# Matching a nanobody to one face of a deacetylase

Target: N-acetylglucosamine-6-phosphate deacetylase from Gammaproteobacteria (possibly a single domain of it): MKYLKAPTICELETLLDSAGGSLLRVAVAPEAEGAMNAIDWLVSRGIKPSVAHTAATYEQASRAFSHGADCGVHLYNGMTGLHHREPGCCGAVLYHSVLAELIADGIHVHPVMMQLAYRMKGYQQIALITDCMRAGGLADGDYTLGAQTVTVTNGQAKTADGSLAGSTCSLDSALRNMVQLAHIPEWEAVQMASAIPAE

Starting nanobody, numbered sequentially along the chain: EVQLVESGGGLVQAGGSLGLSCSASGLTVSTSRNGWYRQAPGKQREFVARIDQNGEIYYADTVKGRFTISRDNAKNTVYLQMNSLKPEDTAVYYCSSSRIGRAIYWGQGTLVTVSS

Every structure here is computed, and every statement about binding is a prediction resting on how a modelled interface scores; nothing has been measured.

## CDR2 and CDR3 beside Y95, S97 and K48

Problem: The starting nanobody is the first parent sequence. In CDR2, the side chain of E56 hydrogen-bonds to the backbone of the target's S97. In CDR3, I104 sits against the target's V43, G46 and K48. What happens with E to L at position 56 and I to V at position 104?

Solution: The modelled interface improves, and both edits carry forward into the new parent sequence. L56 now rests against the target's Y95, while V104 keeps no lasting contact. Elsewhere, the binder's D52 gains a hydrogen bond to S97, and its D61 loses a salt bridge with the target's R63. A plausible reason is that leucine offers Y95 a nonpolar surface, though the two edits are not separated.

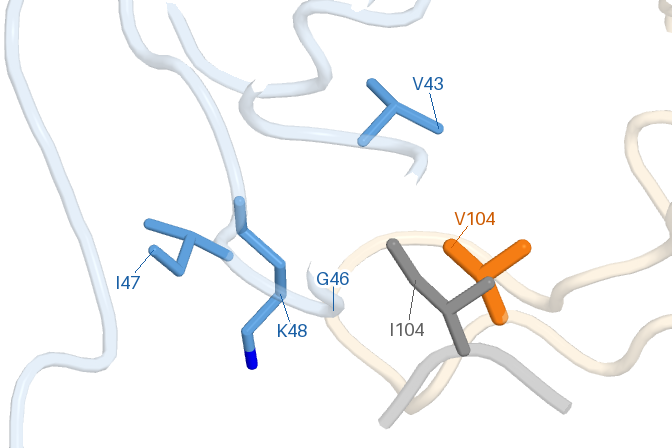
Close-up of I to V at position 104, with the old side chain in gray, the new one in orange and the target's V43, G46, I47 and K48 in blue. The close-ups each come from a single predicted structure, whose polar contacts are dashed; the text follows the consensus of the predictions, so the two can differ.

Problem: In the parent sequence, D52 in CDR2 hydrogen-bonds to the target's S97 and lies against it, while R102 in CDR3 lies against the target's E199. What do D to N at position 52 and R to G at position 102 do together?

Solution: The predicted effect is strongly negative, so the parent sequence stands. The model finds no placement trustworthy enough to read contacts from, for either new residue. Losing the acid's negative charge at position 52 may contribute, but this variant cannot say which edit does the harm.

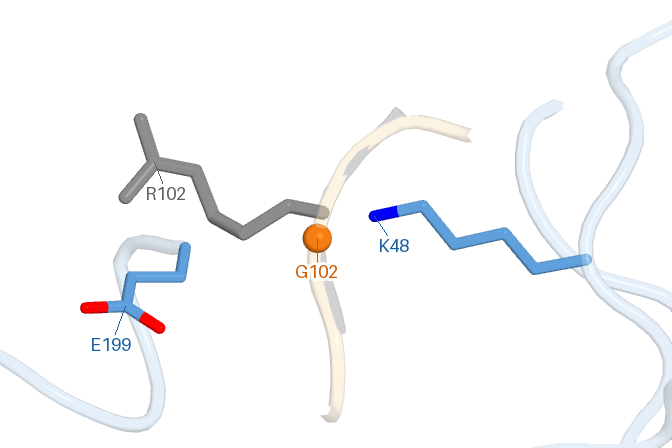
Close-up of R to G at position 102, with the target's K48 and E199.

## The S66 and H96 surface, and the V98 and L99 strip

Problem: Y58 in CDR2 lies against the target's S66 and H96 and also hydrogen-bonds to H96. N34 in CDR1 has no lasting contact with the target. How does the interface respond to N to D at position 34 and Y to F at position 58?

Solution: The pair is predicted to be advantageous, and D34 and F58 join the parent sequence. F58 still lies against S66 and H96, without the hydrogen bond to H96. D34 remains out of contact, and D52 gains a hydrogen bond to the backbone of the target's S97. Perhaps the aromatic ring matters more at position 58 than the hydroxyl; what D34 adds, if anything, the contacts do not show.

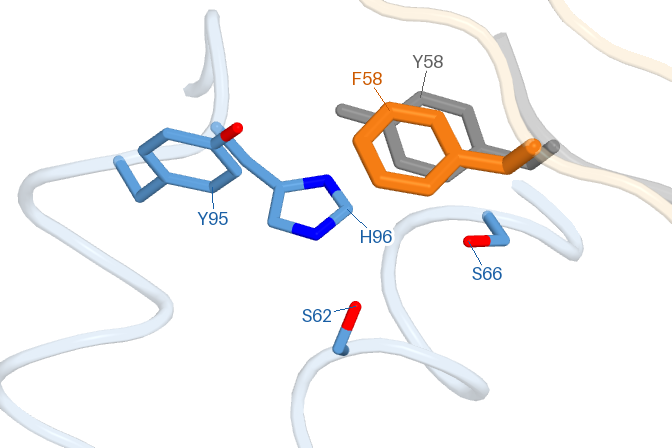
Close-up of Y to F at position 58, with the target's S62, S66, Y95 and H96.

Problem: I100 in CDR3 nestles against the target's S97, V98, L99 and Q125. Its neighbour R102 makes only slight contact with the target's K48 and E199. Can the loop accept I to N at position 100 and R to A at position 102?

Solution: The modelled interface deteriorates, and the parent sequence stays as it is. N100 keeps only its contact with V98, and A102 retains just a slight touch on K48. Asparagine is more polar than isoleucine, which probably suits the nonpolar V98 and L99 less well, though the edit at position 102 may share the blame.

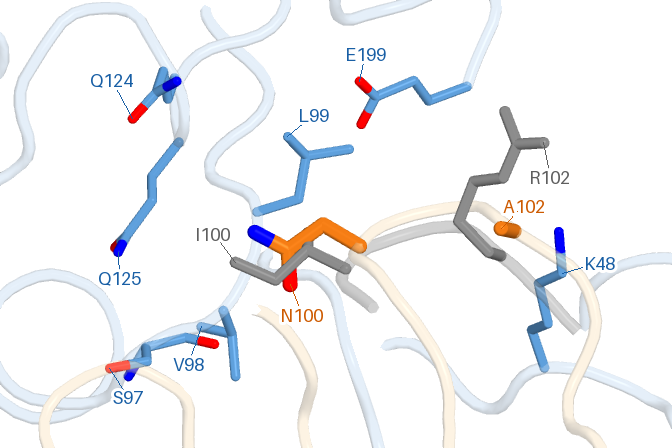
Close-up of I to N at position 100 and R to A at position 102, with the target's K48, S97, V98, L99, Q124, Q125 and E199.

Problem: Four positions change at once: T to R at position 31 and S to A at position 32 in CDR1, N to R at position 54 in CDR2, and G to R at position 101 in CDR3. T31 and S32 have no lasting contact with the target. N54 hydrogen-bonds to the target's S97, and the backbone of G101 hydrogen-bonds to the target's K48 and D70. What does the set do?

Solution: The predicted effect is positive, and all four edits enter the parent sequence. R54 keeps its bond to S97 and adds one to the backbone of Y95. R101 gives up the bonds of G101 for slight contact with K48, I196 and E199, while R31 and A32 stay out of contact. F58 now also reaches Y95, and the backbone of R99 bonds to K48, but the binder's Q53 no longer rests against S97. Arginine's greater length at position 54 may explain the added bond; the gain itself cannot be assigned to any one edit.

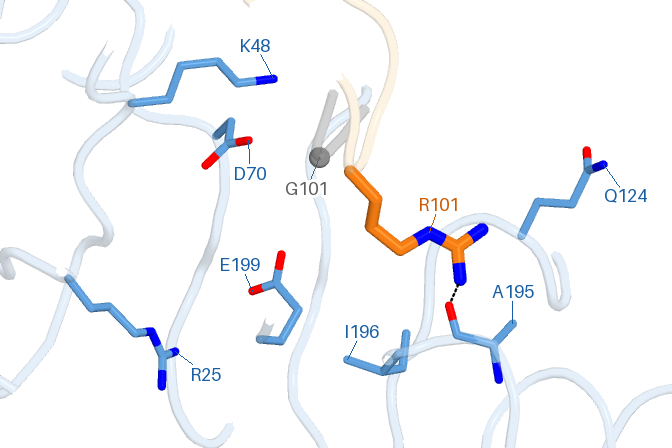
Close-up of G to R at position 101, with the target's R25, K48, D70, Q124, A195, I196 and E199.

## The K48 side and the S97 loop

Problem: Two neighbours in CDR3 face the target's K48. S98 rests against it, and R99 hydrogen-bonds to it through its own backbone. Do S to A at position 98 and R to K at position 99 disturb this?

Solution: The pair is predicted to be tolerated, with no clear change, so neither edit is carried forward. A98 still rests against K48, and K99 makes the same backbone bond. That fits a contact at position 99 that does not depend on the side chain.

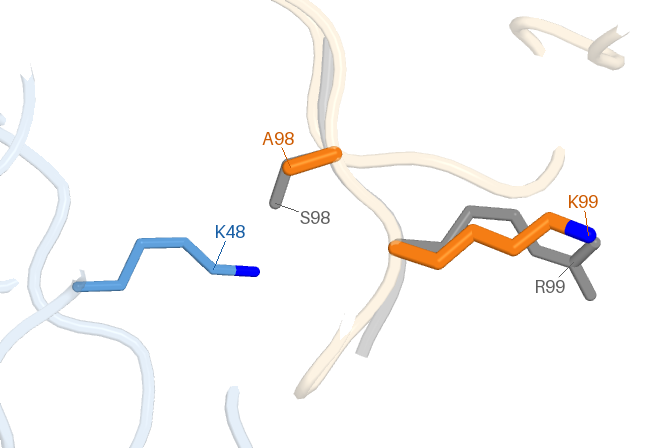
Close-up of S to A at position 98 and R to K at position 99, with the target's K48.

Problem: In CDR2, Q53 only grazes the target's S97, while R54 hydrogen-bonds to S97 and to the backbone of Y95. What follows from Q to N at position 53 and R to N at position 54?

Solution: The modelled interface neither gains nor loses noticeably, and the parent sequence is kept. N53 forms a hydrogen bond to S97, whereas N54 is left with slight contact to S97 and the target's Q125. The new bond at position 53 may offset what the shorter side chain gives up at position 54.

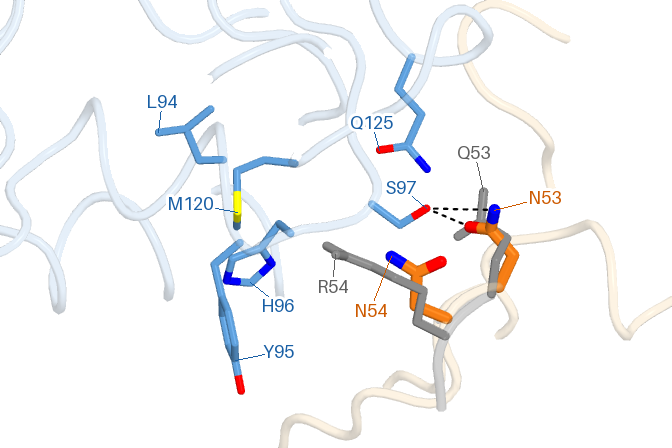
Close-up of Q to N at position 53 and R to N at position 54, with the target's L94, Y95, H96, S97, M120 and Q125.

Problem: D52 hydrogen-bonds to the target's S97, both to its side chain and to its backbone, and lies against it. R101 makes slight contact with the target's K48, I196 and E199. Each can be exchanged for a residue of the same charge: D to E at position 52 and R to K at position 101. Does the interface notice?

Solution: Hardly. The exchange is predicted to be tolerated, and the parent sequence does not change. E52 keeps its bond to the backbone of S97 and adds one to the target's H96, lying against both residues. K101 rests against the target's L99. Q53 regains contact with S97, while F58 loses Y95. Keeping the charge at both positions is a likely reason for the small effect.

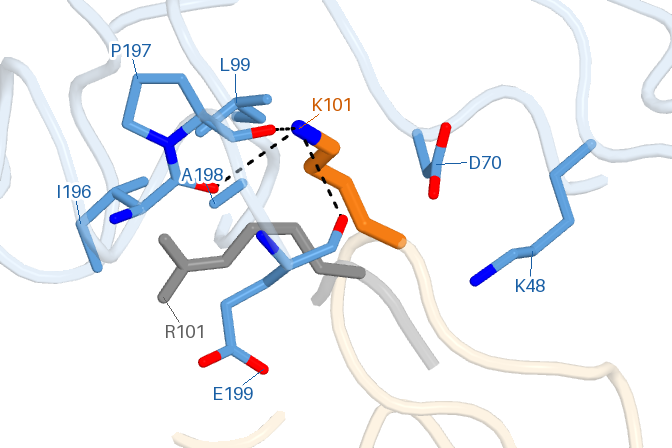
Close-up of R to K at position 101, with the target's K48, D70, L99, I196, P197, A198 and E199.

Problem: Q53 still only grazes the target's S97, and R102 hydrogen-bonds to the target's K48 through its backbone. What do Q to T at position 53 and R to W at position 102 change?

Solution: The predicted effect is neutral, so neither edit is kept. T53 hydrogen-bonds to S97 and lies against it. W102 preserves the backbone bond to K48. The binder's R33 also comes to rest against S97, and its V104 against V43. Since the bond at position 102 comes from the backbone, it can plausibly survive a very different side chain.

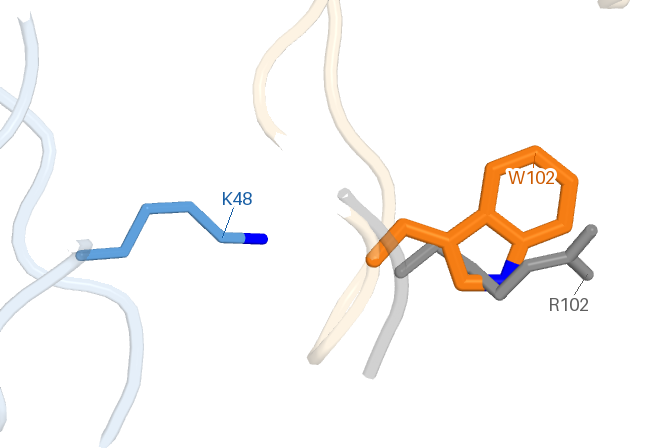
Close-up of R to W at position 102, with the target's K48.

## The ring of Y95 and its neighbours H96 and S66

Problem: R54 hydrogen-bonds to the target's S97 and to the backbone of Y95, and F58 lies against the target's S66, Y95 and H96. How do R to E at position 54 and F to T at position 58 alter this corner?

Solution: The modelled interface deteriorates badly, and the parent sequence remains. E54 has only slight contact with S97 and Q125. T58 bonds to S66 and rests against it, but no longer meets Y95 or H96. New contacts from R33 to the target's D70 and from L56 to H96 do not rescue the prediction. Threonine has no aromatic ring to set against Y95 and H96, a likely cost, though the reversed charge at position 54 may matter as well.

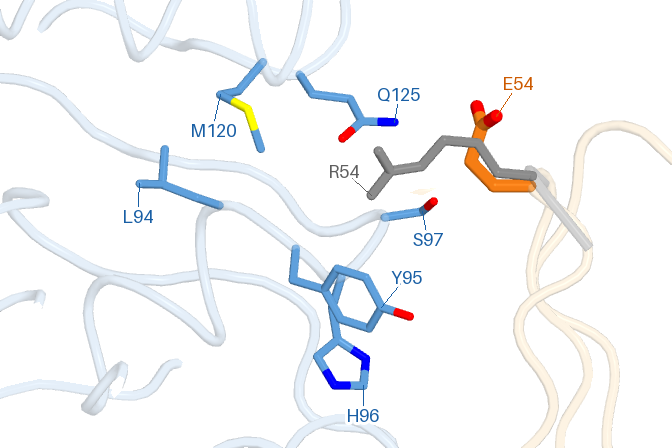
Close-up of R to E at position 54, with the target's L94, Y95, H96, S97, M120 and Q125.

Problem: The side chain of R50 in CDR2 hydrogen-bonds to the backbone of the target's S66 and lies against that residue, and L56 rests against the target's Y95. What is the effect of R to I at position 50 and L to Y at position 56?

Solution: The predicted effect is negative, and the parent sequence holds. I50 still lies against S66 but loses the hydrogen bond, while Y56 keeps its contact with Y95. D52 also loses its bond to the backbone of S97, and F58 its contact with Y95. Isoleucine's side chain cannot hydrogen-bond, which may account for part of the loss.

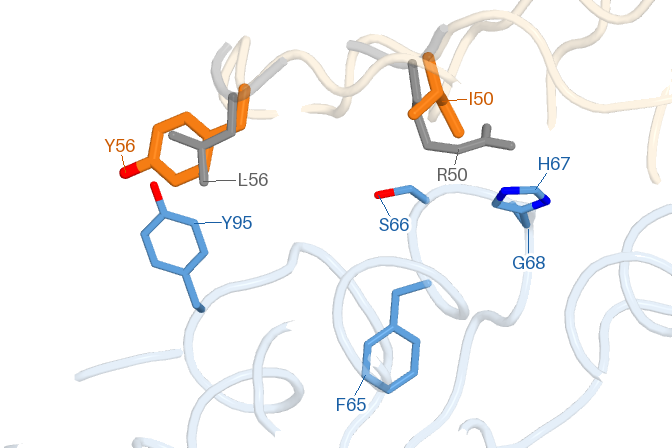
Close-up of R to I at position 50 and L to Y at position 56, with the target's F65, S66, H67, G68 and Y95.

Problem: R50 again holds the backbone of the target's S66, and R101 makes slight contact with K48, I196 and E199. What do R to P at position 50 and R to L at position 101 bring?

Solution: The pair is predicted to be severely damaging, so the parent sequence is unchanged. P50 touches S66 without the hydrogen bond. L101 rests against L99, and its backbone bonds to D70. Further away, R33 loses its bond to the backbone of the target's A69, and the backbone of F47 loses its bond to the target's D40. Proline's side chain, like isoleucine's, cannot replace arginine's hydrogen bond; how much L101 contributes is unclear.

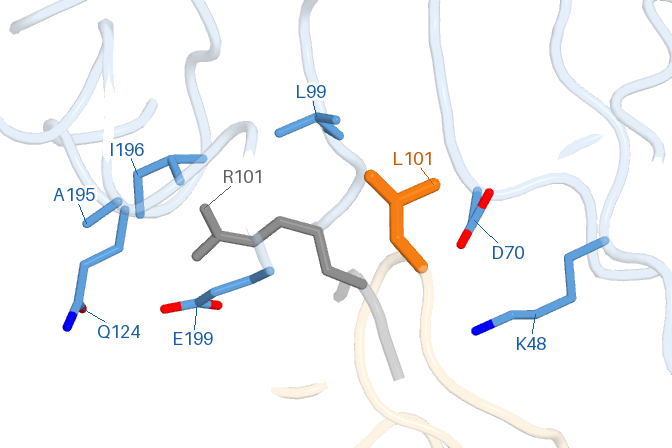
Close-up of R to L at position 101, with the target's K48, D70, L99, Q124, A195, I196 and E199.

Problem: Three CDR2 contacts change together with one in CDR3: R to N at position 54, L to E at position 56, F to W at position 58 and R to G at position 101. In the parent sequence, R54 bonds to S97 and the backbone of Y95, L56 meets Y95, F58 covers S66, Y95 and H96, and R101 has slight contact with K48, I196 and E199. What becomes of them?

Solution: A large predicted loss, and the parent sequence stays. N54 keeps a bond to S97, E56 bonds to H96, and the backbone of G101 bonds to D70. W58 moves to the target's E59, S62 and S66, away from Y95 and H96. Q53 gains contact with S97, but D52 loses all of its contacts there. Tryptophan's greater bulk may not fit where phenylalanine does, but four edits together leave the cause open.

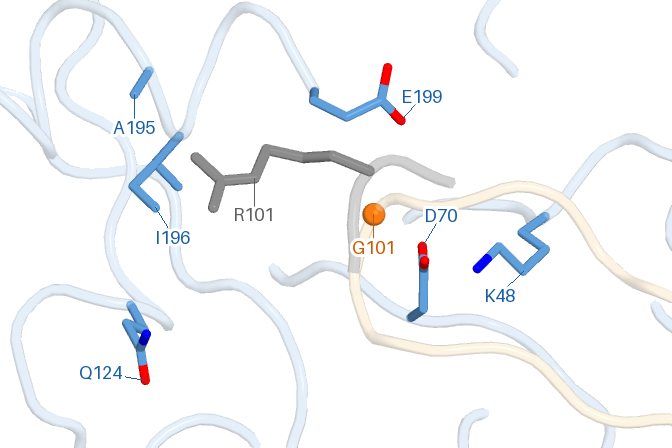
Close-up of R to G at position 101, with the target's K48, D70, Q124, A195, I196 and E199.

## CDR3 near D70, and CDR2 across S66 and S97

Problem: Q53 grazes the target's S97, and R101 has slight contact with K48, I196 and E199. What happens with Q to N at position 53 and R to G at position 101?

Solution: The modelled interface deteriorates, and the parent sequence is retained. Yet the contacts look richer: N53 bonds to S97, the backbone of G101 bonds to D70, R33 bonds to the backbone of S97, and I100 rests against S97. These contacts do not explain the result. Loss of arginine's positive charge is one possibility.

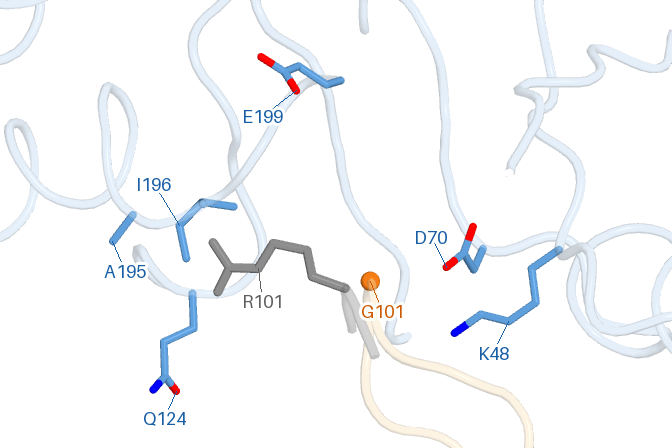
Close-up of R to G at position 101, with the target's K48, D70, Q124, A195, I196 and E199.

Problem: R50 bonds to the backbone of the target's S66, and D52 bonds to S97 and its backbone. Can CDR2 do without both, with R to I at position 50 and D to G at position 52?

Solution: The variant is predicted to be heavily damaging, and the parent sequence stands. Neither new residue has a placement reliable enough to interpret. Both edits remove a charged, hydrogen-bonding side chain, which is a reasonable suspect.

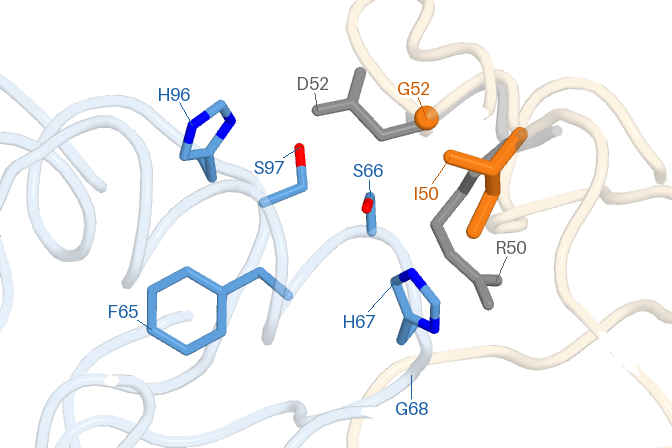
Close-up of R to I at position 50 and D to G at position 52, with the target's F65, S66, H67, G68, H96 and S97.

Problem: R33 in CDR1 hydrogen-bonds to the backbone of the target's F65 and A69, and F58 lies against S66, Y95 and H96. What do R to Y at position 33 and F to Q at position 58 do?

Solution: The predicted effect is negative, and neither edit is kept. Y33 has only slight contact with S97. Q58 bonds to S62 and S66 but leaves Y95 and H96. R50 gains a bond to the backbone of F65, Q53 one to S97, and V104 a contact with V43, while D52 loses its hold on S97. Glutamine is polar and has no ring, so it probably suits Y95 and H96 poorly; the loss of R33 may weigh too.

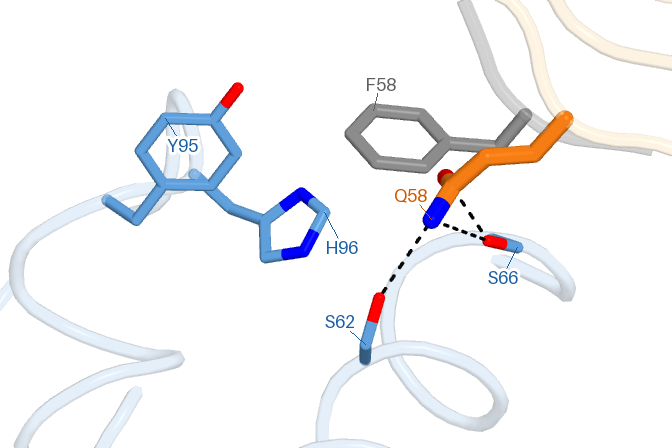
Close-up of F to Q at position 58, with the target's S62, S66, Y95 and H96.

Problem: In CDR3, R101 has slight contact with K48, I196 and E199, and V104 rests against K48. Are R to A at position 101 and V to A at position 104 acceptable?

Solution: The pair is predicted to be damaging, and the parent sequence is kept. The backbone of A101 bonds to K48, and A104 has no lasting contact. I100 gains S97, but D52 loses its bond to the backbone of S97, F58 loses Y95, and R99 loses its backbone bond to K48. Alanine is smaller than either original residue and uncharged, which may weaken this side of the interface.

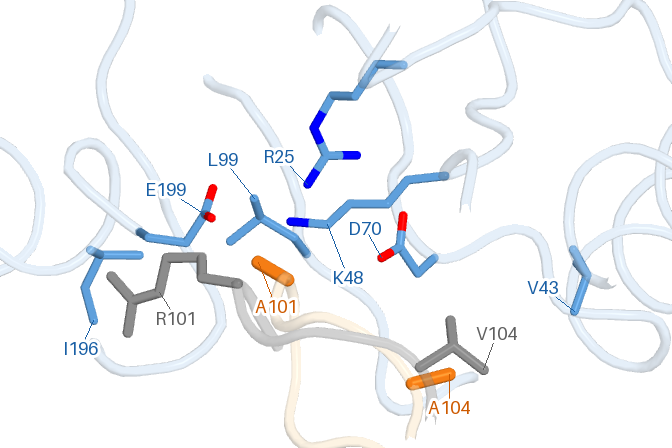
Close-up of R to A at position 101 and V to A at position 104, with the target's R25, V43, K48, D70, L99, I196 and E199.

Problem: R54 bonds to S97 and the backbone of Y95, beside F58 on S66, Y95 and H96. What do R to Y at position 54 and F to G at position 58 do?

Solution: The modelled interface deteriorates sharply, and the parent sequence is unchanged. The model gives no dependable position for either new residue. Glycine removes the ring at position 58 entirely, a probable part of the cost, but the edit at position 54 is not tested separately.

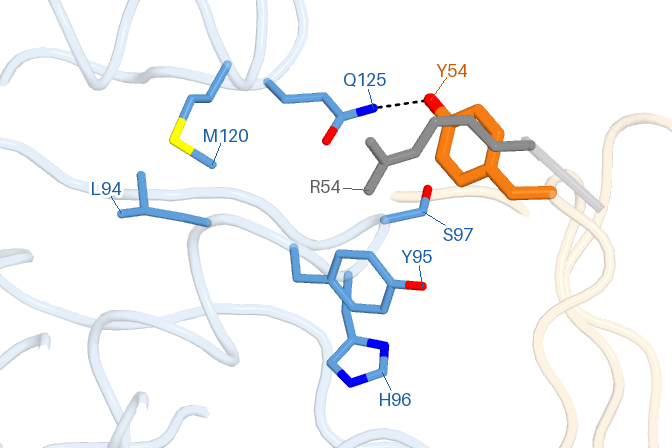
Close-up of R to Y at position 54, with the target's L94, Y95, H96, S97, M120 and Q125.

## The best design

The best design carries R31, A32, D34, R54, L56, F58, R101 and V104, and its modelled interface is a large predicted improvement on the starting nanobody: EVQLVESGGGLVQAGGSLGLSCSASGLTVSRARDGWYRQAPGKQREFVARIDQRGLIFYADTVKGRFTISRDNAKNTVYLQMNSLKPEDTAVYYCSSSRIRRAVYWGQGTLVTVSS

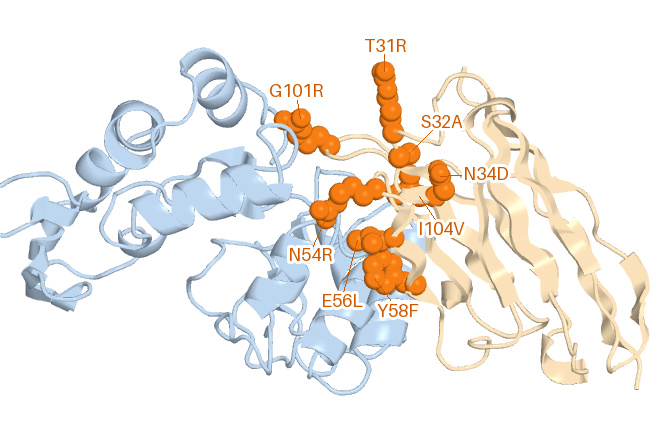
The whole final complex, with the target in pale blue, the binder in pale orange and the side chains that differ from the start as orange spheres.

## What this target wants from a binder

The predictions favor an aromatic residue at position 58, facing the target's S66, Y95 and H96. Phenylalanine does best; threonine, glutamine, glycine and the bulkier tryptophan all appear in losing variants, though always with other edits.

Position 52 favors an acid facing S97. Glutamate is tolerated in place of aspartate, while asparagine and glycine appear only in heavily damaging pairs. Position 50 favors arginine, whose side chain holds the backbone of S66; isoleucine and proline lose that bond or leave no readable pose. Arginine at position 33 plays a similar part with F65 and A69, though its one replacement came alongside a change at position 58.

Nonpolar side chains suit position 56, against Y95, and position 100, against V98 and L99. At position 101, arginine or lysine is favored: glycine, alanine and leucine all accompany predicted losses, even where they add contacts. None of these was tested alone.

Some places look more forgiving. Position 53 accepts asparagine or threonine in some settings, and positions 98 and 99 accept alanine and lysine. Position 102 accepts tryptophan, but alanine and glycine there belong to losing pairs. Arginine at position 54 belongs to the best design, yet asparagine is tolerated alongside N53.

What to avoid, on these predictions, is stripping the ring from position 58, the acid from position 52 or the arginine from position 50. Nor should new contacts be taken as proof of a better interface: several variants gain hydrogen bonds and are still predicted to be worse.